# Mutations at the interface of a minibinder and a viral endolysin

The target, an endolysin from a prokaryotic dsDNA virus: MFRLSNRSLQRLKGVNQVLVDITILAIEKTKIDFGVTTGVRTIQRQQELVQQGKSQTMNSYHLLQDDMTSWAVDLVAYVNGEVCWEVNVYDDIADAMKEASQQVDRKNFRLRWGGAWSVPDIANWDKSMEEAQMSYIDYKRKLKQRPFFDGPHFELNK

The starting design, a 66-residue minibinder: DLSDLSFEELEEAWSEKYKQFDRFFKREYFLGEPDPEEYLELVKTLDPHELDMFLDMKEFFKEEAD

Here is the predicted structure of the unmutated complex.
């Protein structure tokens, strides 16, 4: 059983409580250890990214939304005590986030995952998150569009 | 061209790209060896979502180095 570090808990400050509740429950269920890398992104940070031509939008769910909370969190996988960027381990974290999202009061929020953007609410996905990613890739290919992967990223939507 | 890759090949390609970012930021923030030319070259090749991830990883390693 894994636990969030103090640094990860600090990074959850300012994140919407539904997403916090999901993340805290998910760390107890996950097969792959993870930490929180990003919760709230400051406007100054977002402006720097856009100004340098490094981000394509001033609109990010990591910025404070109308309810004054961030609606996004980025989670990074740890394997053998080290950060892991193997795409397949992010499927396991997403499985835990899905399971947790089914067990908390979501207040009518939907949960999206950056590994399977075609799934509008992973709480309603009835297969593995690996299968969700495969479904997303197939969907993008049928549209002749390039799929992309942001496996650390989870966000709320209404 | 990623459009012809199998699911496993596509996962490997994405994993290798993020490992490239990881190695780059470890050199800069853990070893103190910044490479502005490589930074600019990487940024030029990234689509918007890859760039967002790249910049998030930059902040992650910067904080981890503190």

The site ran from the target's helical face at E130 to R141, across loops carrying W85, E86, V87 and R146 to P152, to a strand surface near D74 and V76 flanked by arginines. The binder met it mainly with helices 1 and 3. All structures and outcomes here were computed predictions, and none came from an assay. Each trial was compared with the baseline, the best design up to that point.

## Helix 1 and its neighbouring loop

Trial 1 made S15->N in helix 1, and the model rated the design more likely to bind. Serine had rested against the target's E86 and hydrogen-bonded to the backbone of V87. Asparagine kept both contacts, added a hydrogen bond to E86 and packed against V87, probably because its amide reached farther. The binder's K19 lost its salt bridge to E86, and its E64 lost one to the target's R11, but the mutant still became the baseline.

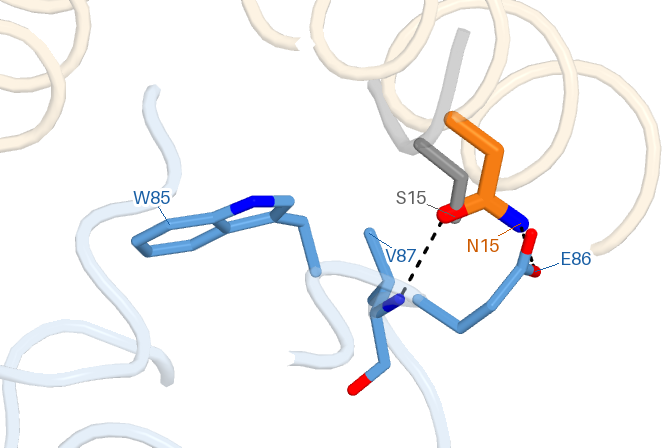
S15->N beside the target's W85, E86 and V87, with the old side chain gray, the new one orange and target residues blue. These views use one predicted model apiece and draw its polar contacts as dashes; only those that persist from model to model count as bonds in the text.

Trial 2 combined S6->E, in the loop before helix 1, with K19->M in the helix. Binding became less likely by the model. Position 6 only grazed the target's R141 as either residue, so the glutamate gained no salt bridge. Methionine gave up the lysine's marginal contact with the target's E86, and the binder's Y18 came off V87. Losing a positive charge near E86 may have mattered, though the mutations were not tested separately.

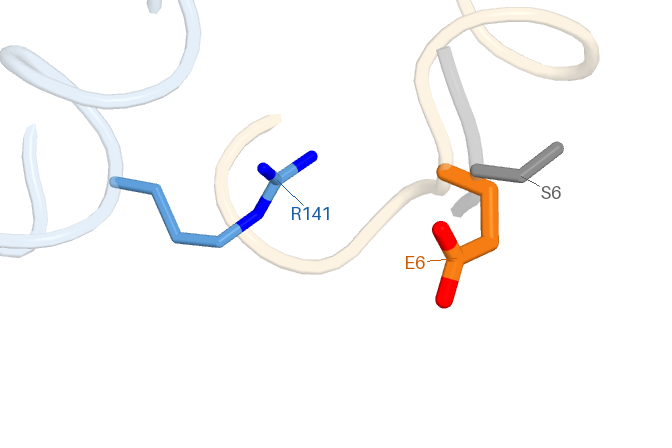
S6->E with the target's R141.

Trial 3 paired F7->L in helix 1 with D52->G in helix 3 and lowered the predicted likelihood of binding. The phenylalanine had spread across the target's E130, Q133, M134 and I137, whereas leucine reached only M134. Glycine removed an acid from beside the target's D150, but offered almost no contact and tends to loosen a helix. Either cost could have outweighed the relief of charge repulsion.

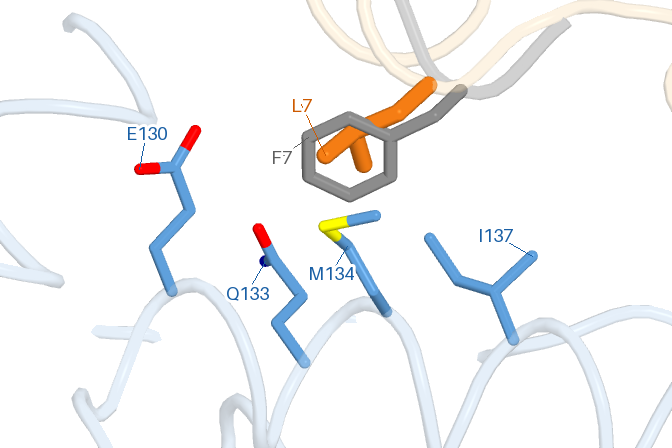
F7->L against the target's E130, Q133, M134 and I137.

## The aromatic contacts of both helices

With F7->W and F60->Q, trial 4 was far less likely to bind, by the model. No reliable placement emerged, so only the old contacts could be read. The binder's F7 had lain on the target's helical face, and F60, in helix 3, had covered T37, V76, Y78, V83 and W85. Tryptophan may have been too bulky for the first surface, or glutamine too polar for the second.

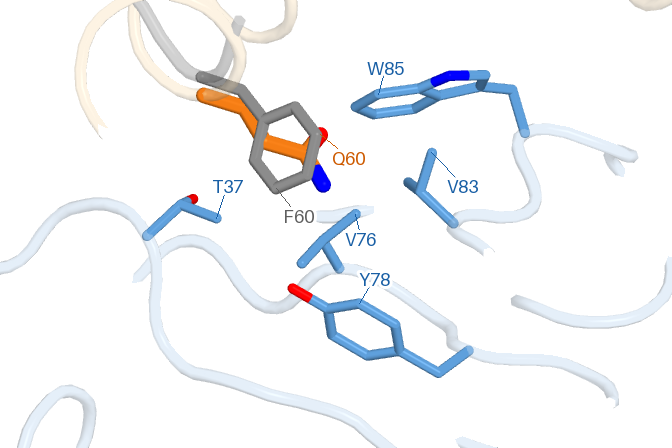
F60->Q, laid onto the baseline's pose, with the target's T37, V76, Y78, V83 and W85.

Trial 5 introduced W14->R in the middle of helix 1, leaving the design less likely to bind in the prediction. The indole had packed against the target's V87, I137, P147 and F149. Arginine kept V87 and F149 and hydrogen-bonded to Q133, but lost the other two. The binder also shifted, pulling its F7 off E130 and Q133 and breaking the backbone hydrogen bond from its L5 to R141. New contacts elsewhere apparently did not compensate.

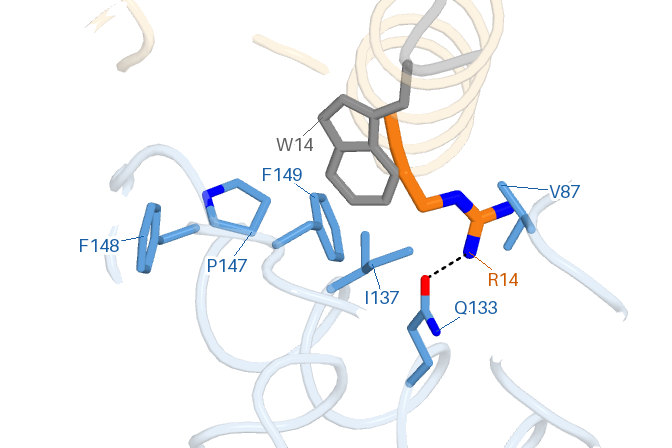
W14->R among the target's V87, Q133, I137, P147, F148 and F149.

Trial 6 put D56->K and F61->Y into helix 3, and the model judged the result far more likely to bind. The aspartate had sat close to two target acids, D74 and D150. Lysine formed salt bridges with both and packed against D74, turning repulsion into attraction. Tyrosine kept the phenylalanine's packing on the target's V83 and W85 and added a hydrogen bond to W85. The charge reversal looked the larger chemical change, but neither mutation was isolated. Both entered the baseline.

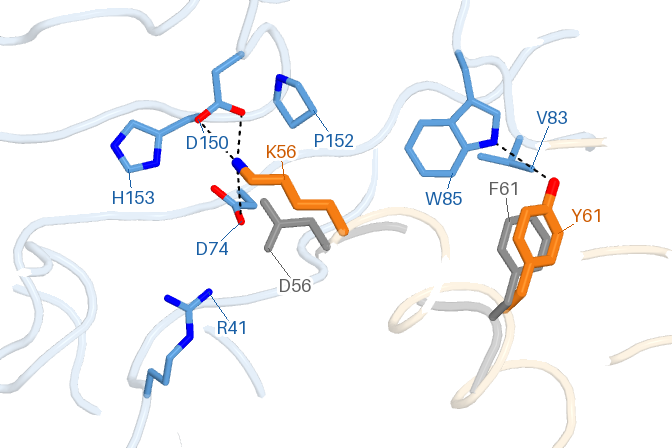
D56->K and F61->Y with the target's R41, D74, V83, W85, D150, P152 and H153.

Trial 7 repeated W14->R on this new baseline, and the design was about as likely to bind as before, by the model. Arginine again held the target's V87 and F149 and hydrogen-bonded to Q133, while losing I137, P147 and F148. This time the binder stayed in place, and its L10 picked up F149. Perhaps the altered helix 3 steadied the complex enough to tolerate the exchange. The baseline kept its tryptophan.

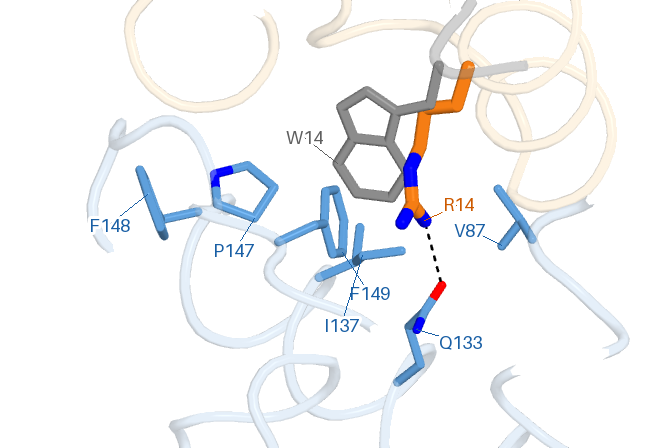
W14->R beside the target's V87, Q133, I137, P147, F148 and F149.

## Around the target's W85

Trial 8 tested M53->R and M57->K in helix 3. The predicted chance of binding fell sharply, and the model could not settle on a complex. Both methionines had packed on the target's W85, with M53 also touching P152. Two charged groups at this nonpolar contact would probably have been costly to strip of water, although one mutation could have done most of the damage.

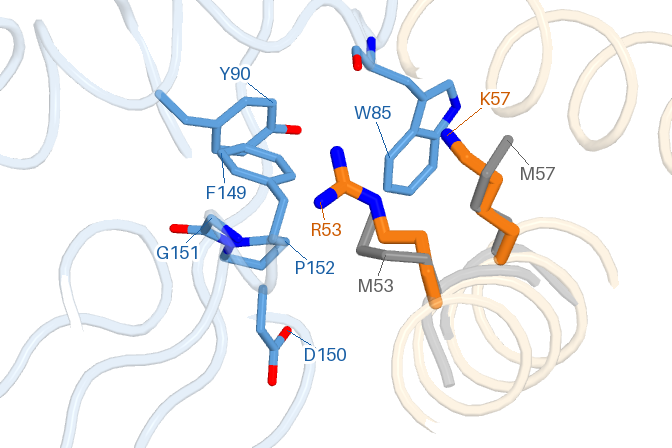
M53->R and M57->K, laid onto the baseline's pose, near the target's W85, Y90 and F149 to P152.

In trial 9, N15->E and D22->Q in helix 1 made binding far less likely in the model. Glutamate preserved the asparagine's packing and its hydrogen bond to the backbone of the target's V87, but placed a negative charge beside E86. At position 22, the aspartate had packed on the target's W85, whereas glutamine only brushed it and V83. The binder's Y18 also lost V87. Repulsion was a plausible cause, with weaker packing possibly adding to it.

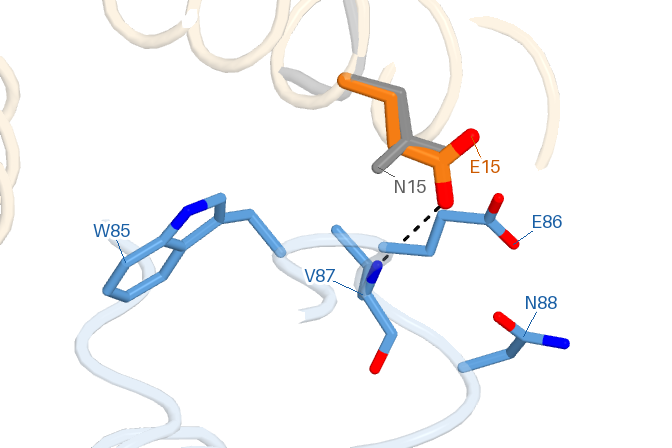
N15->E beside the target's W85, E86, V87 and N88.

Trial 10 changed helix 3 by F60->H alone, and the model found the design less likely to bind. Histidine retained the target's Y78, V83 and W85 but no longer reached V76. A smaller, more polar ring seemed a poorer match for this hydrophobic patch, consistent with the result for the pair that included glutamine here.

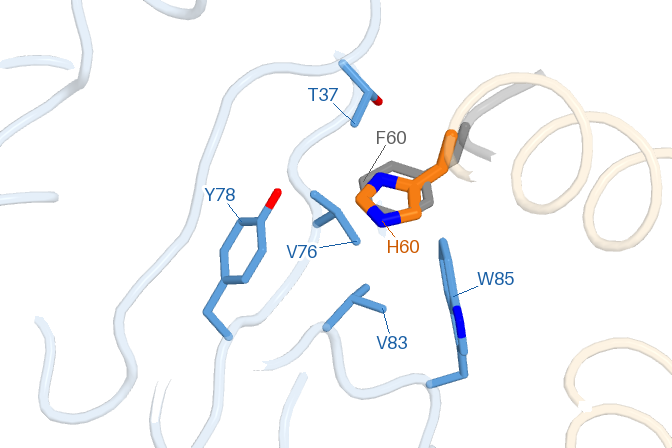
F60->H over the target's T37, V76, Y78, V83 and W85.

N15->P, in trial 11, gave a design the model considered far less likely to bind. No dependable arrangement of the two chains was found. Proline could not supply the asparagine's side-chain hydrogen bond to the target's V87 backbone. Lacking a backbone NH, it may also have distorted helix 1 right next to the binder's W14.

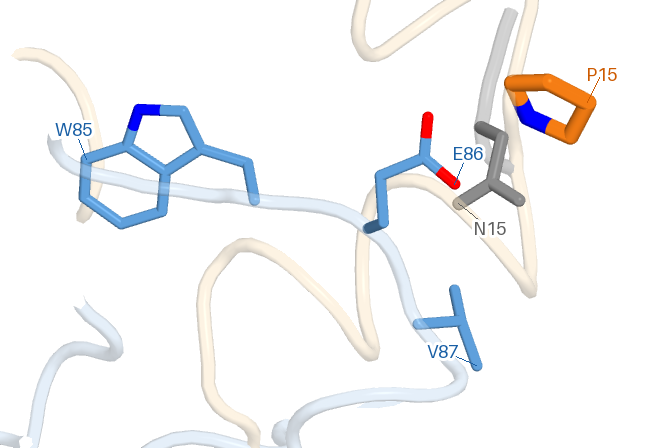
N15->P, laid onto the baseline's pose, with the target's W85, E86 and V87.

Trial 12 made M53->W in helix 3, and the modelled likelihood of binding dropped steeply. Tryptophan kept the methionine's contacts with the target's W85 and P152 and added Y90 and F149, so its own contacts did not explain the loss. The binder's K56 stopped packing against D74, which hinted that the rigid ring crowded a space better suited to a slim, flexible side chain.

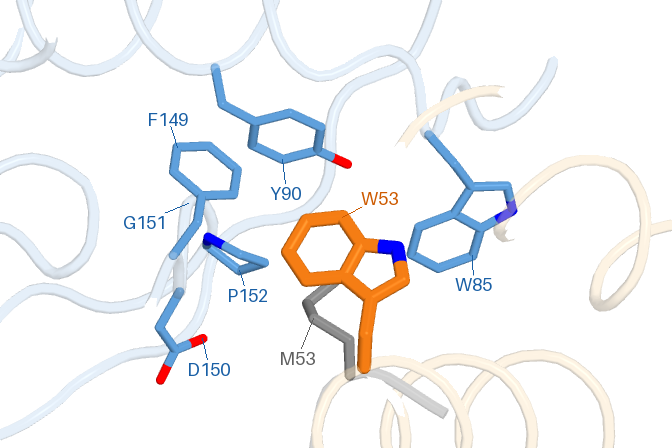
M53->W among the target's W85, Y90 and F149 to P152.

Trial 13 brought M57->A and E59->K together in helix 3. By the model, this design was far less likely to bind, and its position on the target was unresolved. Alanine was probably too short to replace the methionine's packing on the target's W85. Lysine put a positive charge where glutamate had formed a salt bridge with the target's R45. Their separate contributions remained unknown.

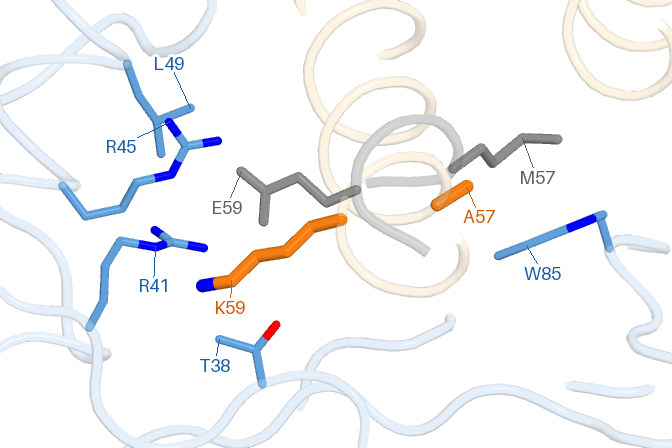
M57->A and E59->K, laid onto the baseline's pose, with the target's T38, R41, R45, L49 and W85.

## The R146 loop and the polar edge of helix 1

Trial 14 placed H49->W near the start of helix 3, which made predicted binding less likely. Like histidine, tryptophan packed on the target's F148, and its extra bulk found no new partner. Elsewhere the binder's F7 regained E130, but its L10 lost P147, N15 lost packing on V87 and P48 lost Q56. Accommodating the larger ring may have disturbed the wider fit.

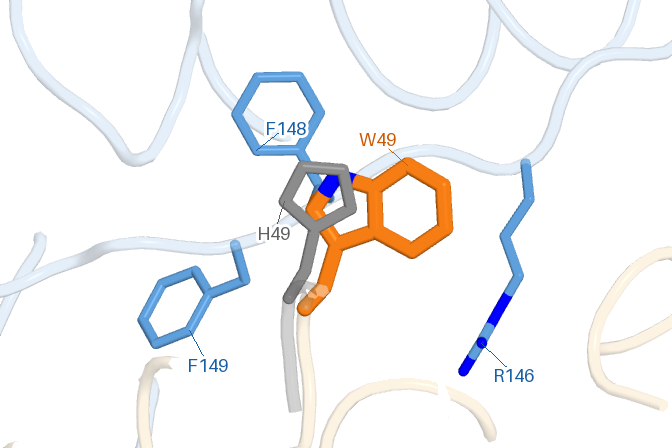
H49->W beside the target's R146, F148 and F149.

Trial 15 combined E11->N in helix 1 with H49->D, and the design came out more likely to bind by the model. Asparagine kept the glutamate's packing on the target's V87 and added a hydrogen bond to Q133. Aspartate still touched the target's F148 and formed a salt bridge with R146, joining the binder's D47 and E50 around that arginine. Each mutation gained a polar partner, so either could have helped. Both were carried into the baseline.

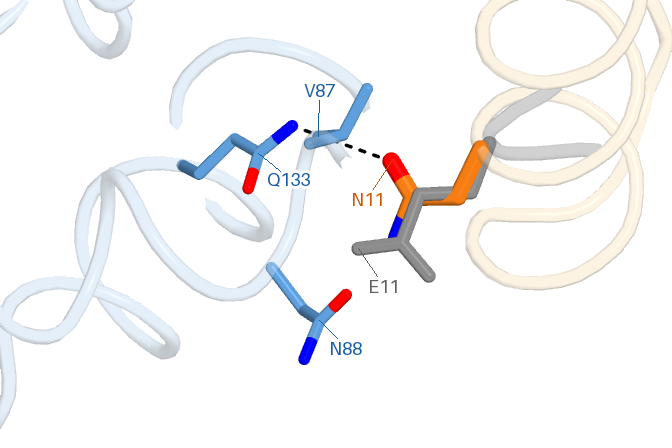
E11->N with the target's V87, N88 and Q133.

Trial 16 tried N15->S and K19->E in helix 1, and the model made binding far less likely. Serine kept hydrogen bonds to the target's E86 and V87 backbone but lost the packing on V87. Glutamate brought a like charge close to E86, which the lysine had only skimmed, and the binder's Y61 lost its hydrogen bond to W85. The first trial had already favored asparagine over serine, and repulsion at position 19 probably compounded that cost.

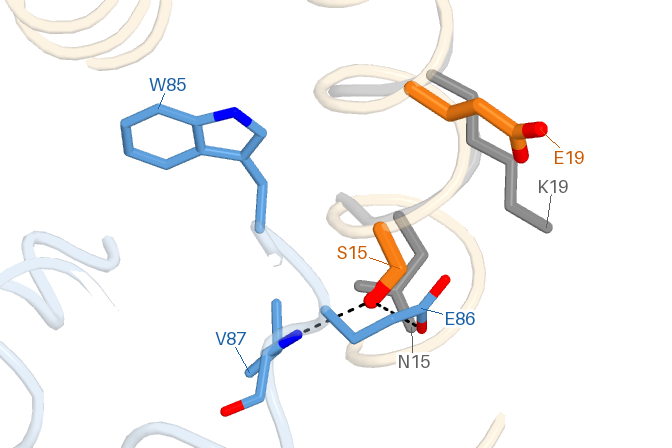
N15->S and K19->E beside the target's W85, E86 and V87.

## The interface as a whole

The best design came from trial 15 and carried E11->N, S15->N, H49->D, D56->K and F61->Y. The model placed it confidently and rated it far more likely to bind than the start.

Its sequence: DLSDLSFEELNEAWNEKYKQFDRFFKREYFLGEPDPEEYLELVKTLDPDELDMFLKMKEFYKEEAD

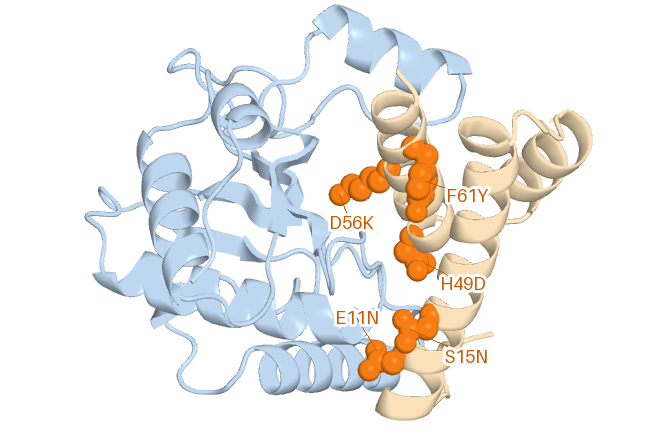
The final complex, with the target pale blue, the binder pale orange and side chains that differ from the start as orange spheres.

Along helix 1, the predictions favored phenylalanine at binder position 7, across the target's E130 to I137 face, and small neutral amides at 11 and 15, hydrogen-bonding to Q133 and the E86 to V87 loop. Tryptophan was the safer choice at 14, although arginine was tolerated on one baseline. Around the target's W85, they favored methionines at 53 and 57, phenylalanine at 60 and tyrosine at 61. The preferred charges complemented the target: lysine at 56 between D74 and D150, acids at 47, 49 and 50 around R146, and glutamate at 59 facing R45. The untested glutamates at 63 and 64 also paired with target arginines. Several of these preferences rested on paired mutations and were correspondingly less certain.

The predictions argued against acids near the target's E86, charges in place of the methionines, a polar residue at binder position 60 and proline at 15. They also disfavored tryptophan at 49 or 53, even where it touched more of the target.